# Reading a Nanobody Interface, One Substitution at a Time

The target is a type II toxin-antitoxin system toxin of the PemK/MazF family, from *Neglectibacter timonensis*.

Target sequence: MIDVTIQTGDMYWCDLGAGGDSDKIRKMRPVIVVKCEQNSTLAHVVPLTGNPHKPRNLRHITIMGYGLHKPSTTLIEQVCLVEKASLNGRIGSIRGTEELEQILTCLAQYFSPDAA

Starting binder, a nanobody numbered sequentially along its chain: QVQLVETGGGSVQAGDSLTLSCAASERISSFDLIGWYRQVPGKEREPVAALLISSDRTNYADSVEGRFTISRDNAKNTMYLRMSSLKPEDTAVYYCAAVHLTSSGTLRYYWGQGTQVTVSS

In silico complex, binder last:
């Protein structure tokens, strides 16, 4: 057996549950963990997309490497809560990188009043 | 303590079907997630299919969607991967996995030893 601790900056394949009840087969989507507390069954994640065509009024950080096989863009406005058990395949991690600091800064600004 | 044993691998021709089985030493229903992974030599192990026990929801890698189906039989403590329309690109060692989410919030992975699937053109 192998124990895997989920940490902020870790990237996983995840079932985000997007789809109707008739969609029994769901696609795994890459996500990055942005908040995860010990002793919780939940984690906050940001989805990643390989399609860079997103609105220009919101900063999206693009990352490459770290186990990703193509450029992958963080969709910070789609941050959501998932069960940790839905994290079903580790891709890699950007923990301790400038990219993670930039992503977390963008998230903080996204939720902040505009006066900042 | 938890043991997973894969069977059903082998050599087949492109277009064939094959079903992998994974027998667990504990009840399949006691896990949080079950799944299948595969590995080609020199590359990282990648997820293929997963089933979330609490909701019975399944998900698949893009490369196998529509061709592979994960299922389970709780009475037999066995999970399955039915593979159809096999391609040479599906050649890999296939591993079953079962996952507990611990009370401390860690993912505890139990792995099988793997079974080879070889698909010839």
């Amino acid at each position: 057996m192998i124990d895997v601790t989920i940490q902020t900056g870790d990237m996983y394949w995840c079932d985000l549950g997007a789809g109707g009840d008739s969609d029994k087969i769901r696609k795994m989507r890459p996500v990055i963990v942005v908040k995860c507390e010990q002793n919780s069954t939940l984690a906050h994640v940001v989805p990643l997309t390989g399609n860079p065509h997103k609105p220009r009024n919101l900063r999206h950080i693009t990352i490459m490497g770290y186990g990703l096989h193509k450029p992958s863009t963080t969709l910070i406005e789609q941050v959501c809560l998932v069960e940790k058990a839905s994290l079903n395949g580790r891709i890699g991690s950007i923990r301790g990188t400038e990219e993670l600091e930039q992503i977390l800064t963008c998230l903080a600004q996204y939720f902040s009043p505009d006066a900042a | 303590q938890v043991q997973l044993v894969e069977t059903g691998g082998g050599s087949v021709q492109a277009g064939d079907s094959l079903t992998l089985s994974c027998a667990a030493s504990e009840r399949i229903s006691s896990f949080d997630l079950i799944g299948w992974y595969r590995q080609v030599p020199g590359k990282e192990r990648e997820p293929v299919a997963a089933l979330l026990i609490s909701s019975d929801r399944t998900n698949y890698a893009d490369s196998v969607e529509g061709r592979f189906t994960i299922s389970r039989d709780n009475a037999k403590n066995t999970m399955y991967l039915r593979m159809s329309s096999l391609k040479p690109e599906d050649t890999a060692v296939y591993y079953c996995a079962a996952v507990h989410l611990t009370s401390s919030g860690t993912l505890r992975y139990y792995w099988g030893q793997g079974t080879q699937v070889t698909v010839s053109s």

Every structure here, and every binding effect described, is a computed prediction and not a laboratory measurement.

## 1. His100 to Arg

Q: Suppose someone swapped in His100 to Arg, in the binder's CDR3 loop. Would that be a predicted upgrade for binding?

A: No, a predicted downgrade. The best design so far remains the starting one. His100 makes no steady contact with the target, and the model cannot place Arg100 dependably, so the contacts don't explain the loss. Arginine is longer and carries a full positive charge, which may simply sit badly in this loop.

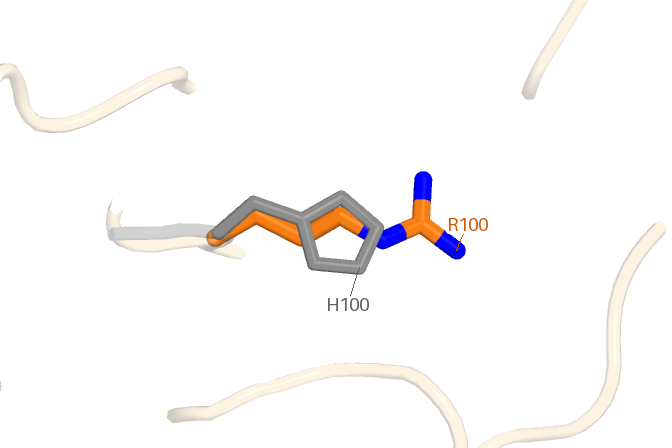
His100 to Arg in close-up, with the old side chain in gray and the new one in orange; no target residue (these would be blue) is close enough to be drawn. Dashes in these pictures mark polar contacts in a single prediction; the text goes by what most predictions agree on, which may be fewer bonds.

## 2. Arg108 to Asn

Q: Choose one label for the predicted effect of Arg108 to Asn, also in CDR3: beneficial, detrimental, or neutral.

A: Detrimental, by the prediction, so the starting design stays in front. Arg108 lies against the target's Met1 and Asp3 and forms a salt bridge with Asp3. Asparagine is shorter and uncharged, so it cannot make that salt bridge, which is a likely reason for the loss. The variant's own pose is too uncertain to tell us what Asn108 touches instead.

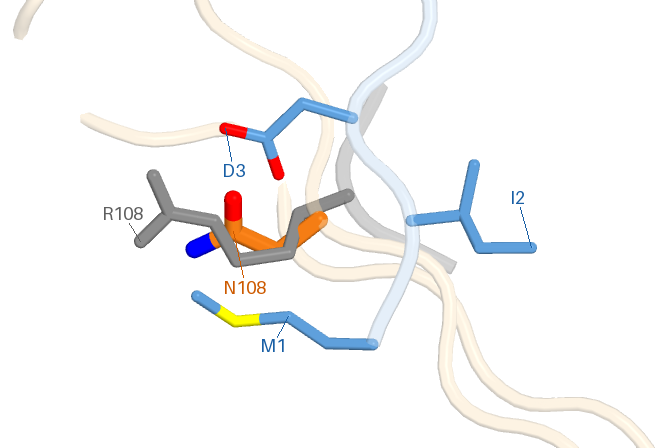
Arg108 to Asn, with the variant laid onto the earlier design's pose, near target residues Met1, Ile2 and Asp3.

## 3. Leu107 to Ile

Q: What is the expected binding outcome of Leu107 to Ile, one position earlier in CDR3?

A: Probably diminished binding, and the candidate is set aside. Leu107 pairs backbone to backbone with the target's Val4, while its side chain rests on Ile6. Isoleucine is just as greasy and has the same number of atoms, so hydrophobicity alone can't be the whole story. What differs is shape: isoleucine branches closer to the backbone, and that may fit less well here. The new contacts can't be read with confidence.

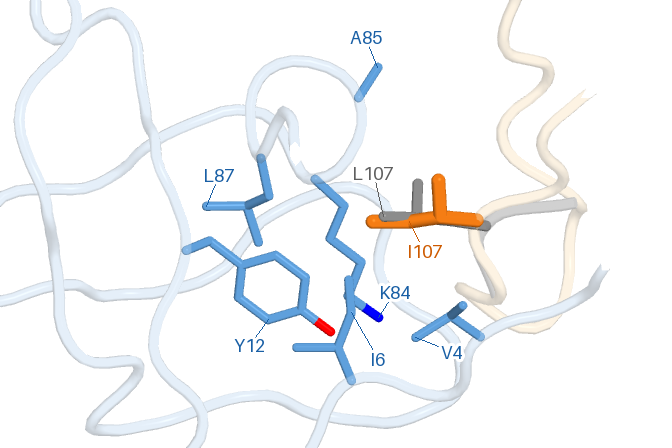
Leu107 to Ile in close-up, with target residues Val4, Ile6, Tyr12, Lys84, Ala85 and Leu87.

## 4. Arg57 to Lys

Q: Would you be able to tell me whether Arg57 to Lys, in CDR2, damages the predicted interface between this binder and the target?

A: Yes, binding likely suffers, and the starting design is kept. Arg57 forms a salt bridge with the target's Asp15 and also lies along Arg26, a neighbor of like charge. Lysine keeps the positive charge, so charge by itself doesn't account for the result. Arginine's broader, flatter head group may matter in this spot, though the pose of Lys57 is too unsure to show what was lost.

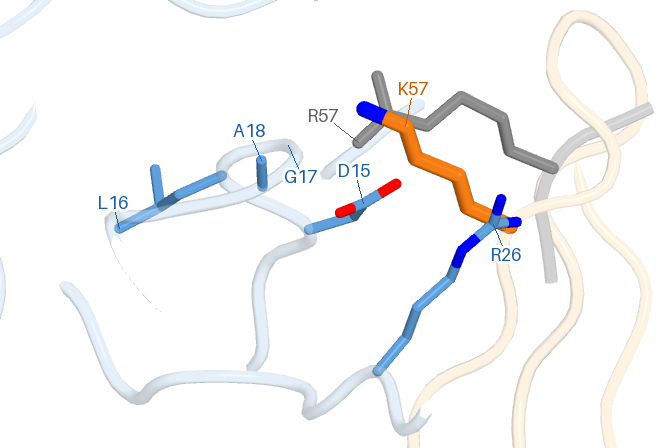
Arg57 to Lys in close-up, with target residues Asp15, Leu16, Gly17, Ala18 and Arg26.

## 5. Leu52 to Asn

Q: Will the target be bound less tightly, in the prediction, after Leu52 to Asn in CDR2?

A: No, more tightly, as modelled, and this candidate becomes the best design so far. Curiously, the contacts don't explain it. Leu52 rests on the target's Ala85, whereas Asn52 only grazes it. Elsewhere, the binder's Thr106 shifts from the target's Thr5 to Asp3. One modest inference is that a polar side chain is more at ease than leucine where the target offers so little to cover it.

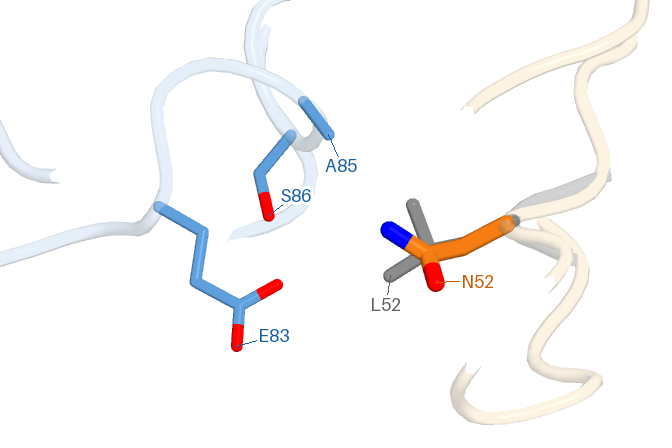
Leu52 to Asn in close-up, with target residues Glu83, Ala85 and Ser86.

## 6. His100 to Arg, with Asn52 in place

Q: Suppose someone swapped in His100 to Arg again, now that the binder carries Asn52. Would that be a predicted upgrade for binding?

A: No, a large predicted downgrade, so the Asn52 design holds its place. As before, His100 has no steady contact to lose, and Arg100 has no dependable position. The contacts are silent on the cause. We can say only that a long, charged side chain is disfavored at this position in both backgrounds, and by a wider margin in this one.

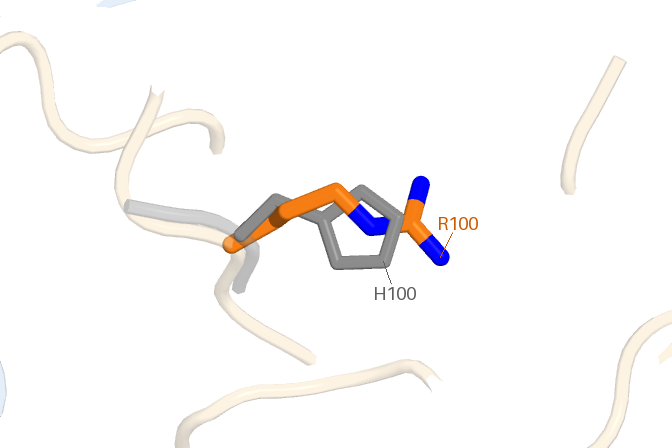
His100 to Arg in close-up on the newer design; no target residue is close enough to be drawn.

## 7. Ser104 to Asp with Arg108 to His

Q: Choose one label for the predicted effect of Ser104 to Asp together with Arg108 to His, both in CDR3: beneficial, detrimental, or neutral.

A: Detrimental, and by a large predicted margin; the best design so far is unchanged. Ser104 only grazes the target's Gln38 and Asn39. Arg108 has more at stake, with its salt bridge to Asp3 and its packing on Met1 and Asp3. Histidine is shorter and usually carries little charge at neutral pH, so a weakened link to Asp3 is a reasonable suspicion. Still, the two substitutions came together and the pose is uncertain, so neither can be blamed alone.

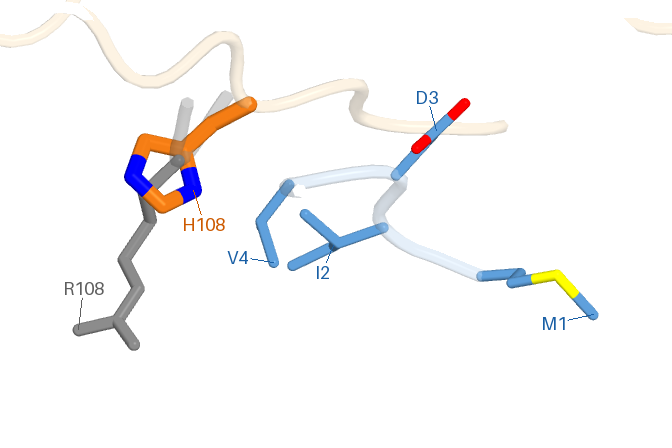
Arg108 to His in close-up, with target residues Met1, Ile2, Asp3 and Val4.

## 8. Ala50 to Lys

Q: What is the expected binding outcome of Ala50 to Lys, at the start of CDR2?

A: Probably much diminished binding, and the candidate is dropped. Ala50 is a small residue resting on the target's Asn88. Lysine is far longer and brings a charge. The likely trouble is room: a side chain of that size has to go somewhere, and the space beside Asn88 is already occupied by the close-fitting alanine. Where Lys50 actually ends up is not predicted with confidence.

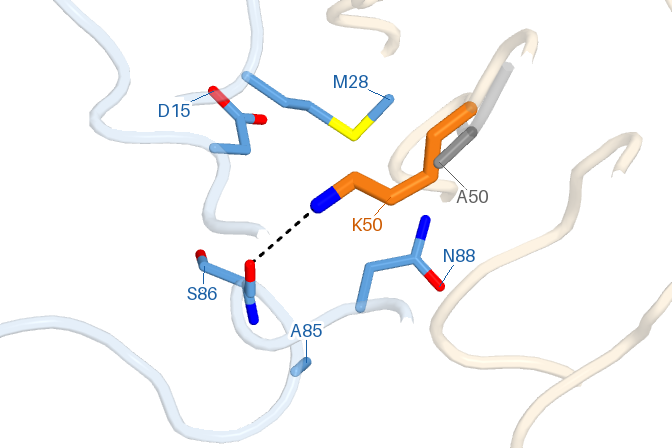
Ala50 to Lys in close-up, with target residues Asp15, Met28, Ala85, Ser86 and Asn88.

## 9. Tyr109 to Met

Q: Would you be able to tell me whether Tyr109 to Met, in CDR3, damages the predicted interface between this binder and the target?

A: Yes, binding likely suffers, and badly. The Asn52 design remains the one to beat. Tyr109 pairs through its backbone with the target's Ile2 and lays its side chain on Val4. Methionine is hydrophobic and fairly long, but it has no aromatic ring and no hydroxyl group. Losing those features is the probable cost, though the contacts of Met109 can't be read reliably.

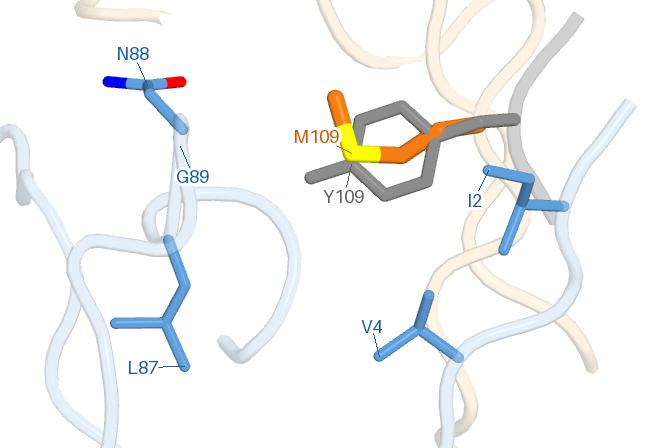
Tyr109 to Met in close-up, with target residues Ile2, Val4, Leu87, Asn88 and Gly89.

## 10. Leu33 to Lys with Ser54 to Ala

Q: Will the target be bound less tightly, in the prediction, after Leu33 to Lys in CDR1 combined with Ser54 to Ala in CDR2?

A: No, more tightly, as modelled, and the pair is carried forward. Leu33 only skims the target's Ala85, Leu87 and Asn88. Lys33 packs on Ala85, and its side chain hydrogen-bonds to the backbone of Ala85 and Leu87 and to Asn88. A polar side chain among so many hydrogen-bonding partners is a plausible source of the gain. Position 54 touches nothing before or after, but the pair was never split, so the credit stays shared.

The rest of the interface shifts too. The binder's Pro47 now reaches Asn88 and Gly89, and Tyr109 gains a side-chain hydrogen bond to the backbone of Asn88. Against that, Glu65 loses a salt bridge with Lys27, Ala50 loses its packing on Asn88, and Thr106 leaves Asp3.

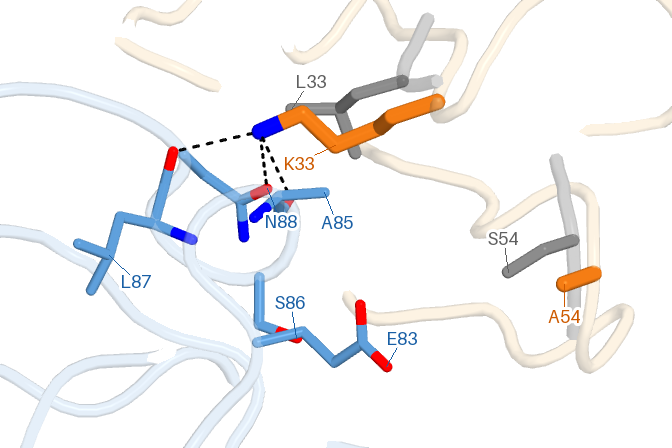
Leu33 to Lys and Ser54 to Ala in close-up, with target residues Glu83, Ala85, Ser86, Leu87 and Asn88.

## 11. Arg57 to Gly with Leu107 to Val

Q: Suppose someone swapped in Arg57 to Gly and Leu107 to Val at once. Would that be a predicted upgrade for binding?

A: No, a large predicted downgrade; the Lys33 design stands. Arg57 holds the salt bridge with Asp15 and packs on Gly17 and Arg26. Leu107 pairs with Val4 and packs on Ile6 and Lys84. Glycine has no side chain with which to replace any of the first set, and valine is smaller than leucine. Both losses could contribute, but nothing here separates them, and the new pose is not dependable.

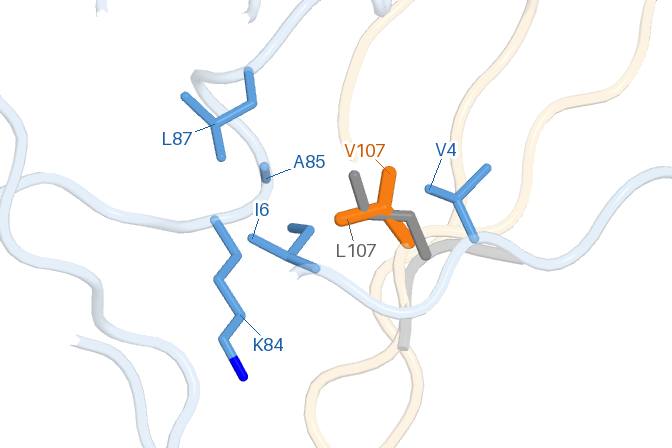
Leu107 to Val in close-up, with target residues Val4, Ile6, Lys84, Ala85 and Leu87.

## 12. Ala50 to Gly

Q: Choose one label for the predicted effect of Ala50 to Gly: beneficial, detrimental, or neutral.

A: Detrimental, again by a large predicted margin, so nothing is carried forward. Ala50 lightly touches the target's Met28 and Asn88; Gly50 keeps only the touch on Met28. The larger change is next door, where Pro47 loses its packing on Asn88 and Gly89. Removing one small methyl group may leave a gap that loosens the fit nearby, although these contacts look modest for so large a drop.

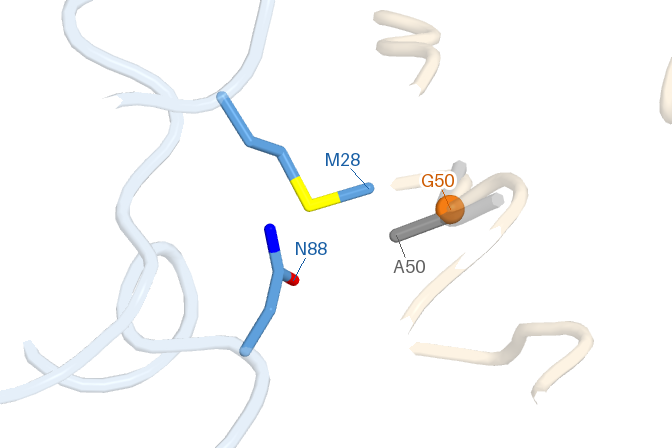
Ala50 to Gly in close-up, with target residues Met28 and Asn88.

## 13. Tyr109 to Gly

Q: What is the expected binding outcome of Tyr109 to Gly?

A: Probably much diminished binding, and the Lys33 design is retained. This one is instructive because the pose can be read. The backbone pairing with the target's Ile2 survives. What disappears is everything the tyrosine side chain does: its packing on Val4 and its hydrogen bond to the backbone of Asn88. Thr106 picks up packing on Asp3 and Val4, evidently not enough to compensate. The side chain, then, seems to matter as well as the backbone.

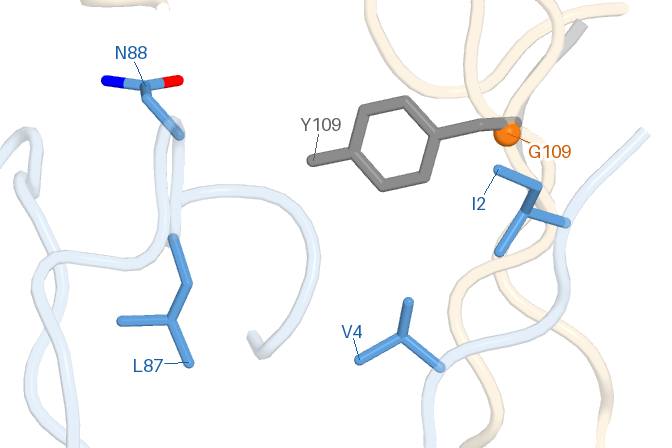
Tyr109 to Gly in close-up, with target residues Ile2, Val4, Leu87 and Asn88.

## 14. Arg57 to Gly with Tyr109 to Val

Q: Would you be able to tell me whether Arg57 to Gly plus Tyr109 to Val damages the predicted interface between this binder and the target?

A: Yes, binding likely suffers, and heavily; the best design so far does not move. Gly57 makes no steady contact, so the salt bridge with Asp15 is gone. Val109 keeps the backbone pairing with Ile2 but loses the packing on Val4 and the hydrogen bond to Asn88's backbone. The binder's Asn59 also lets go of Asn88, while Thr106 gains packing on Asp3. Valine has neither ring nor hydroxyl, a likely handicap, but the shares of the two substitutions remain unknown.

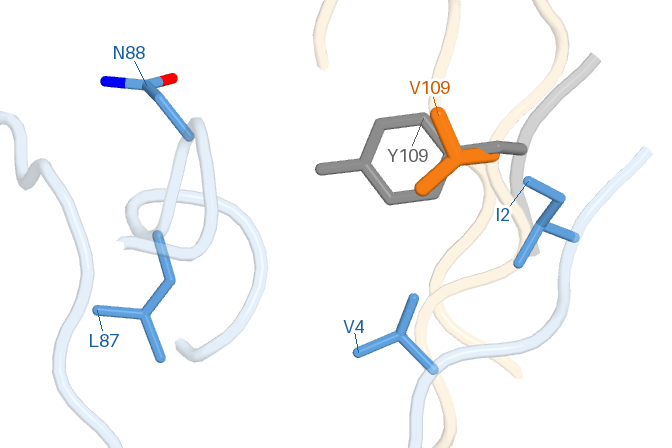
Tyr109 to Val in close-up, with target residues Ile2, Val4, Leu87 and Asn88.

## 15. Leu107 to Tyr

Q: Will the target be bound less tightly, in the prediction, after Leu107 to Tyr?

A: Yes, far less tightly, as modelled, and the candidate goes no further. Leu107 packs on the target's Ile6 and Lys84 beside its backbone pairing with Val4. Tyrosine is much bulkier, and its rigid ring probably doesn't fit where leucine does. The prediction gives no trustworthy position for Tyr107, so that remains an inference from size.

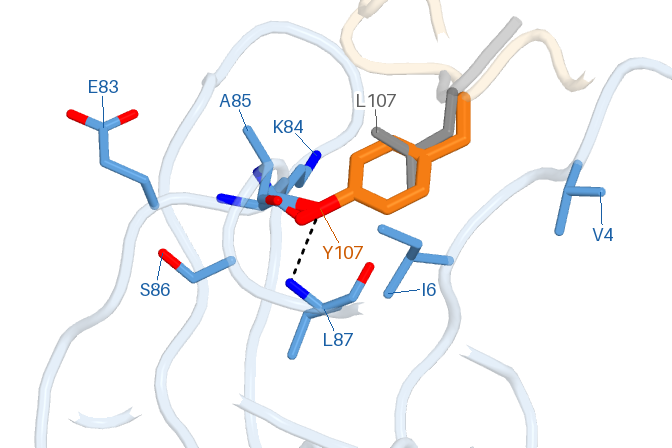
Leu107 to Tyr in close-up, with target residues Val4, Ile6, Glu83, Lys84, Ala85, Ser86 and Leu87.

## 16. Ala50 to Tyr

Q: Suppose someone swapped in Ala50 to Tyr. Would that be a predicted upgrade for binding?

A: No, a large predicted downgrade, and the Lys33 design continues. Notice that Tyr50 itself makes more contact than alanine did, packing on the target's Met28 and Asn88. Its neighbors pay: Tyr37 and Pro47 lose their packing on Asn88, and Asn59 loses its hydrogen bond there. Thr106 gains contact with Asp3 and Val4. The bulky ring probably crowds out residues that were already well placed.

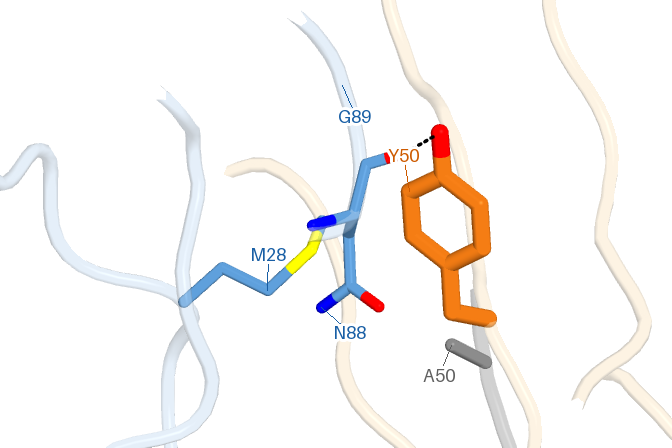
Ala50 to Tyr in close-up, with target residues Met28, Asn88 and Gly89.

## 17. Ser55 to Lys

Q: Choose one label for the predicted effect of Ser55 to Lys, in CDR2: beneficial, detrimental, or neutral.

A: Beneficial, by the prediction, and Lys55 joins the best design so far. Ser55 has no steady contact with the target. Lys55 forms a salt bridge with the target's Glu83. The likely reason is straightforward: a positive side chain long enough to meet a negative one, at a position that was contributing no contact.

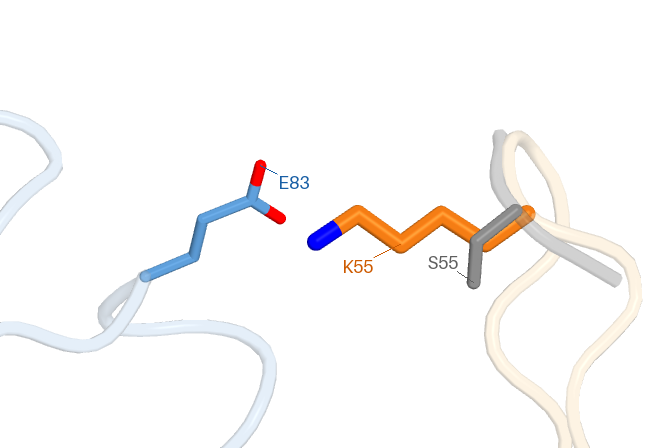
Ser55 to Lys in close-up, with target residue Glu83.

## 18. Leu107 to Ser

Q: What is the expected binding outcome of Leu107 to Ser?

A: Probably diminished binding, so the Lys55 design stays ahead. The backbone pairing with the target's Val4 is still there, but the packing on Ile6 and Lys84 is lost. The binder's Leu101 also loses its packing on Lys84. Serine is small and polar, so it likely cannot replace leucine's hydrophobic contact.

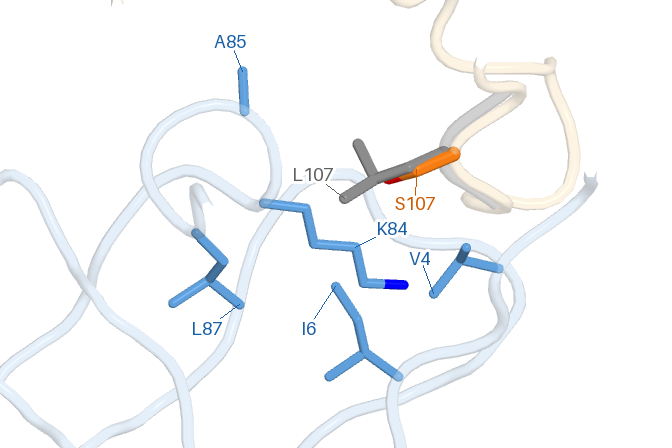
Leu107 to Ser in close-up, with target residues Val4, Ile6, Lys84, Ala85 and Leu87.

## 19. Lys33 to Ser with Leu101 to His

Q: Would you be able to tell me whether Lys33 to Ser plus Leu101 to His damages the predicted interface between this binder and the target?

A: Yes, binding likely suffers, and by a wide margin; the pair is not kept. Lys33 holds hydrogen bonds to Asn88 and to the backbone of Ala85 and Leu87. Leu101, in CDR3, packs on Thr41 and Lys84. Serine is too short to stand in for lysine's reach, and histidine is more polar than leucine. Either could hurt, but they were changed together and the pose is unsure.

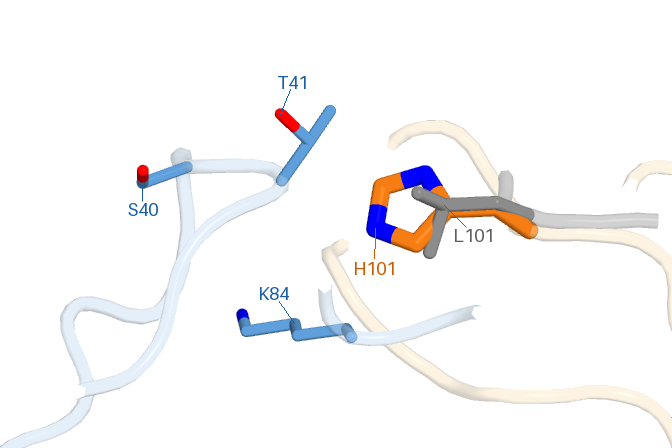
Leu101 to His in close-up, with target residues Ser40, Thr41 and Lys84.

## The best design overall

The overall best is the Lys55 design: the starting nanobody with Leu33 to Lys, Leu52 to Asn, Ser54 to Ala and Ser55 to Lys. It is predicted to bind far better than the start, and its modelled interface is confident.

Final binder sequence: QVQLVETGGGSVQAGDSLTLSCAASERISSFDKIGWYRQVPGKEREPVAALNIAKDRTNYADSVEGRFTISRDNAKNTMYLRMSSLKPEDTAVYYCAAVHLTSSGTLRYYWGQGTQVTVSS

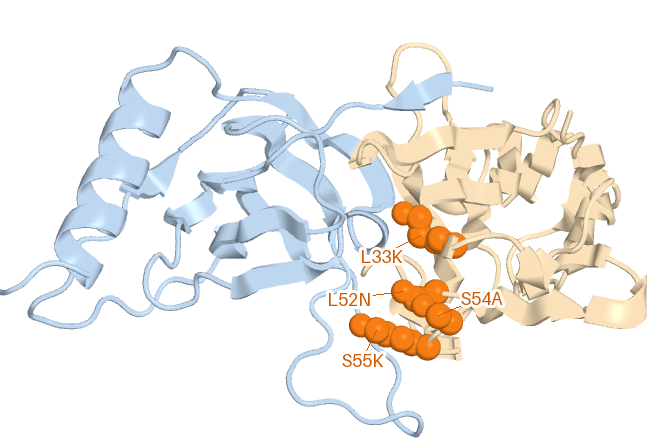
The whole final complex, with the target in pale blue, the binder in pale orange, and the side chains that differ from the start as orange spheres.

## What this target wants from a binder

The predictions favor leucine at binder position 107, against the target's Ile6 and Lys84. Isoleucine, tyrosine and serine each do worse alone, and valine does worse in a pair. Position 109 favors tyrosine: methionine and glycine fail alone, and valine fails in a pair. At both positions, keeping the backbone pairing is not enough.

Position 50 favors alanine, with glycine too small and lysine and tyrosine too large. Positive charge suits three places. Arg57 faces Asp15, and even lysine is a poorer choice there. Arg108 faces Asp3, where asparagine is worse alone and histidine worse in a pair. Lys55 meets Glu83, the clearest single gain.

Lys33 looks valuable beside Ala85, Leu87 and Asn88, but it arrived with Ala54 and was removed along with Leu101, so its own share is unproven. Asn52 is favored over leucine for reasons the contacts don't reveal.

What to avoid, then, is bulk at position 50, loss of the ring at 109, loss of charge opposite Asp3, and arginine at position 100. Pro47, Asn59 and Tyr60 also touch the target in the final model, but no substitution tested them, so their importance remains an open question.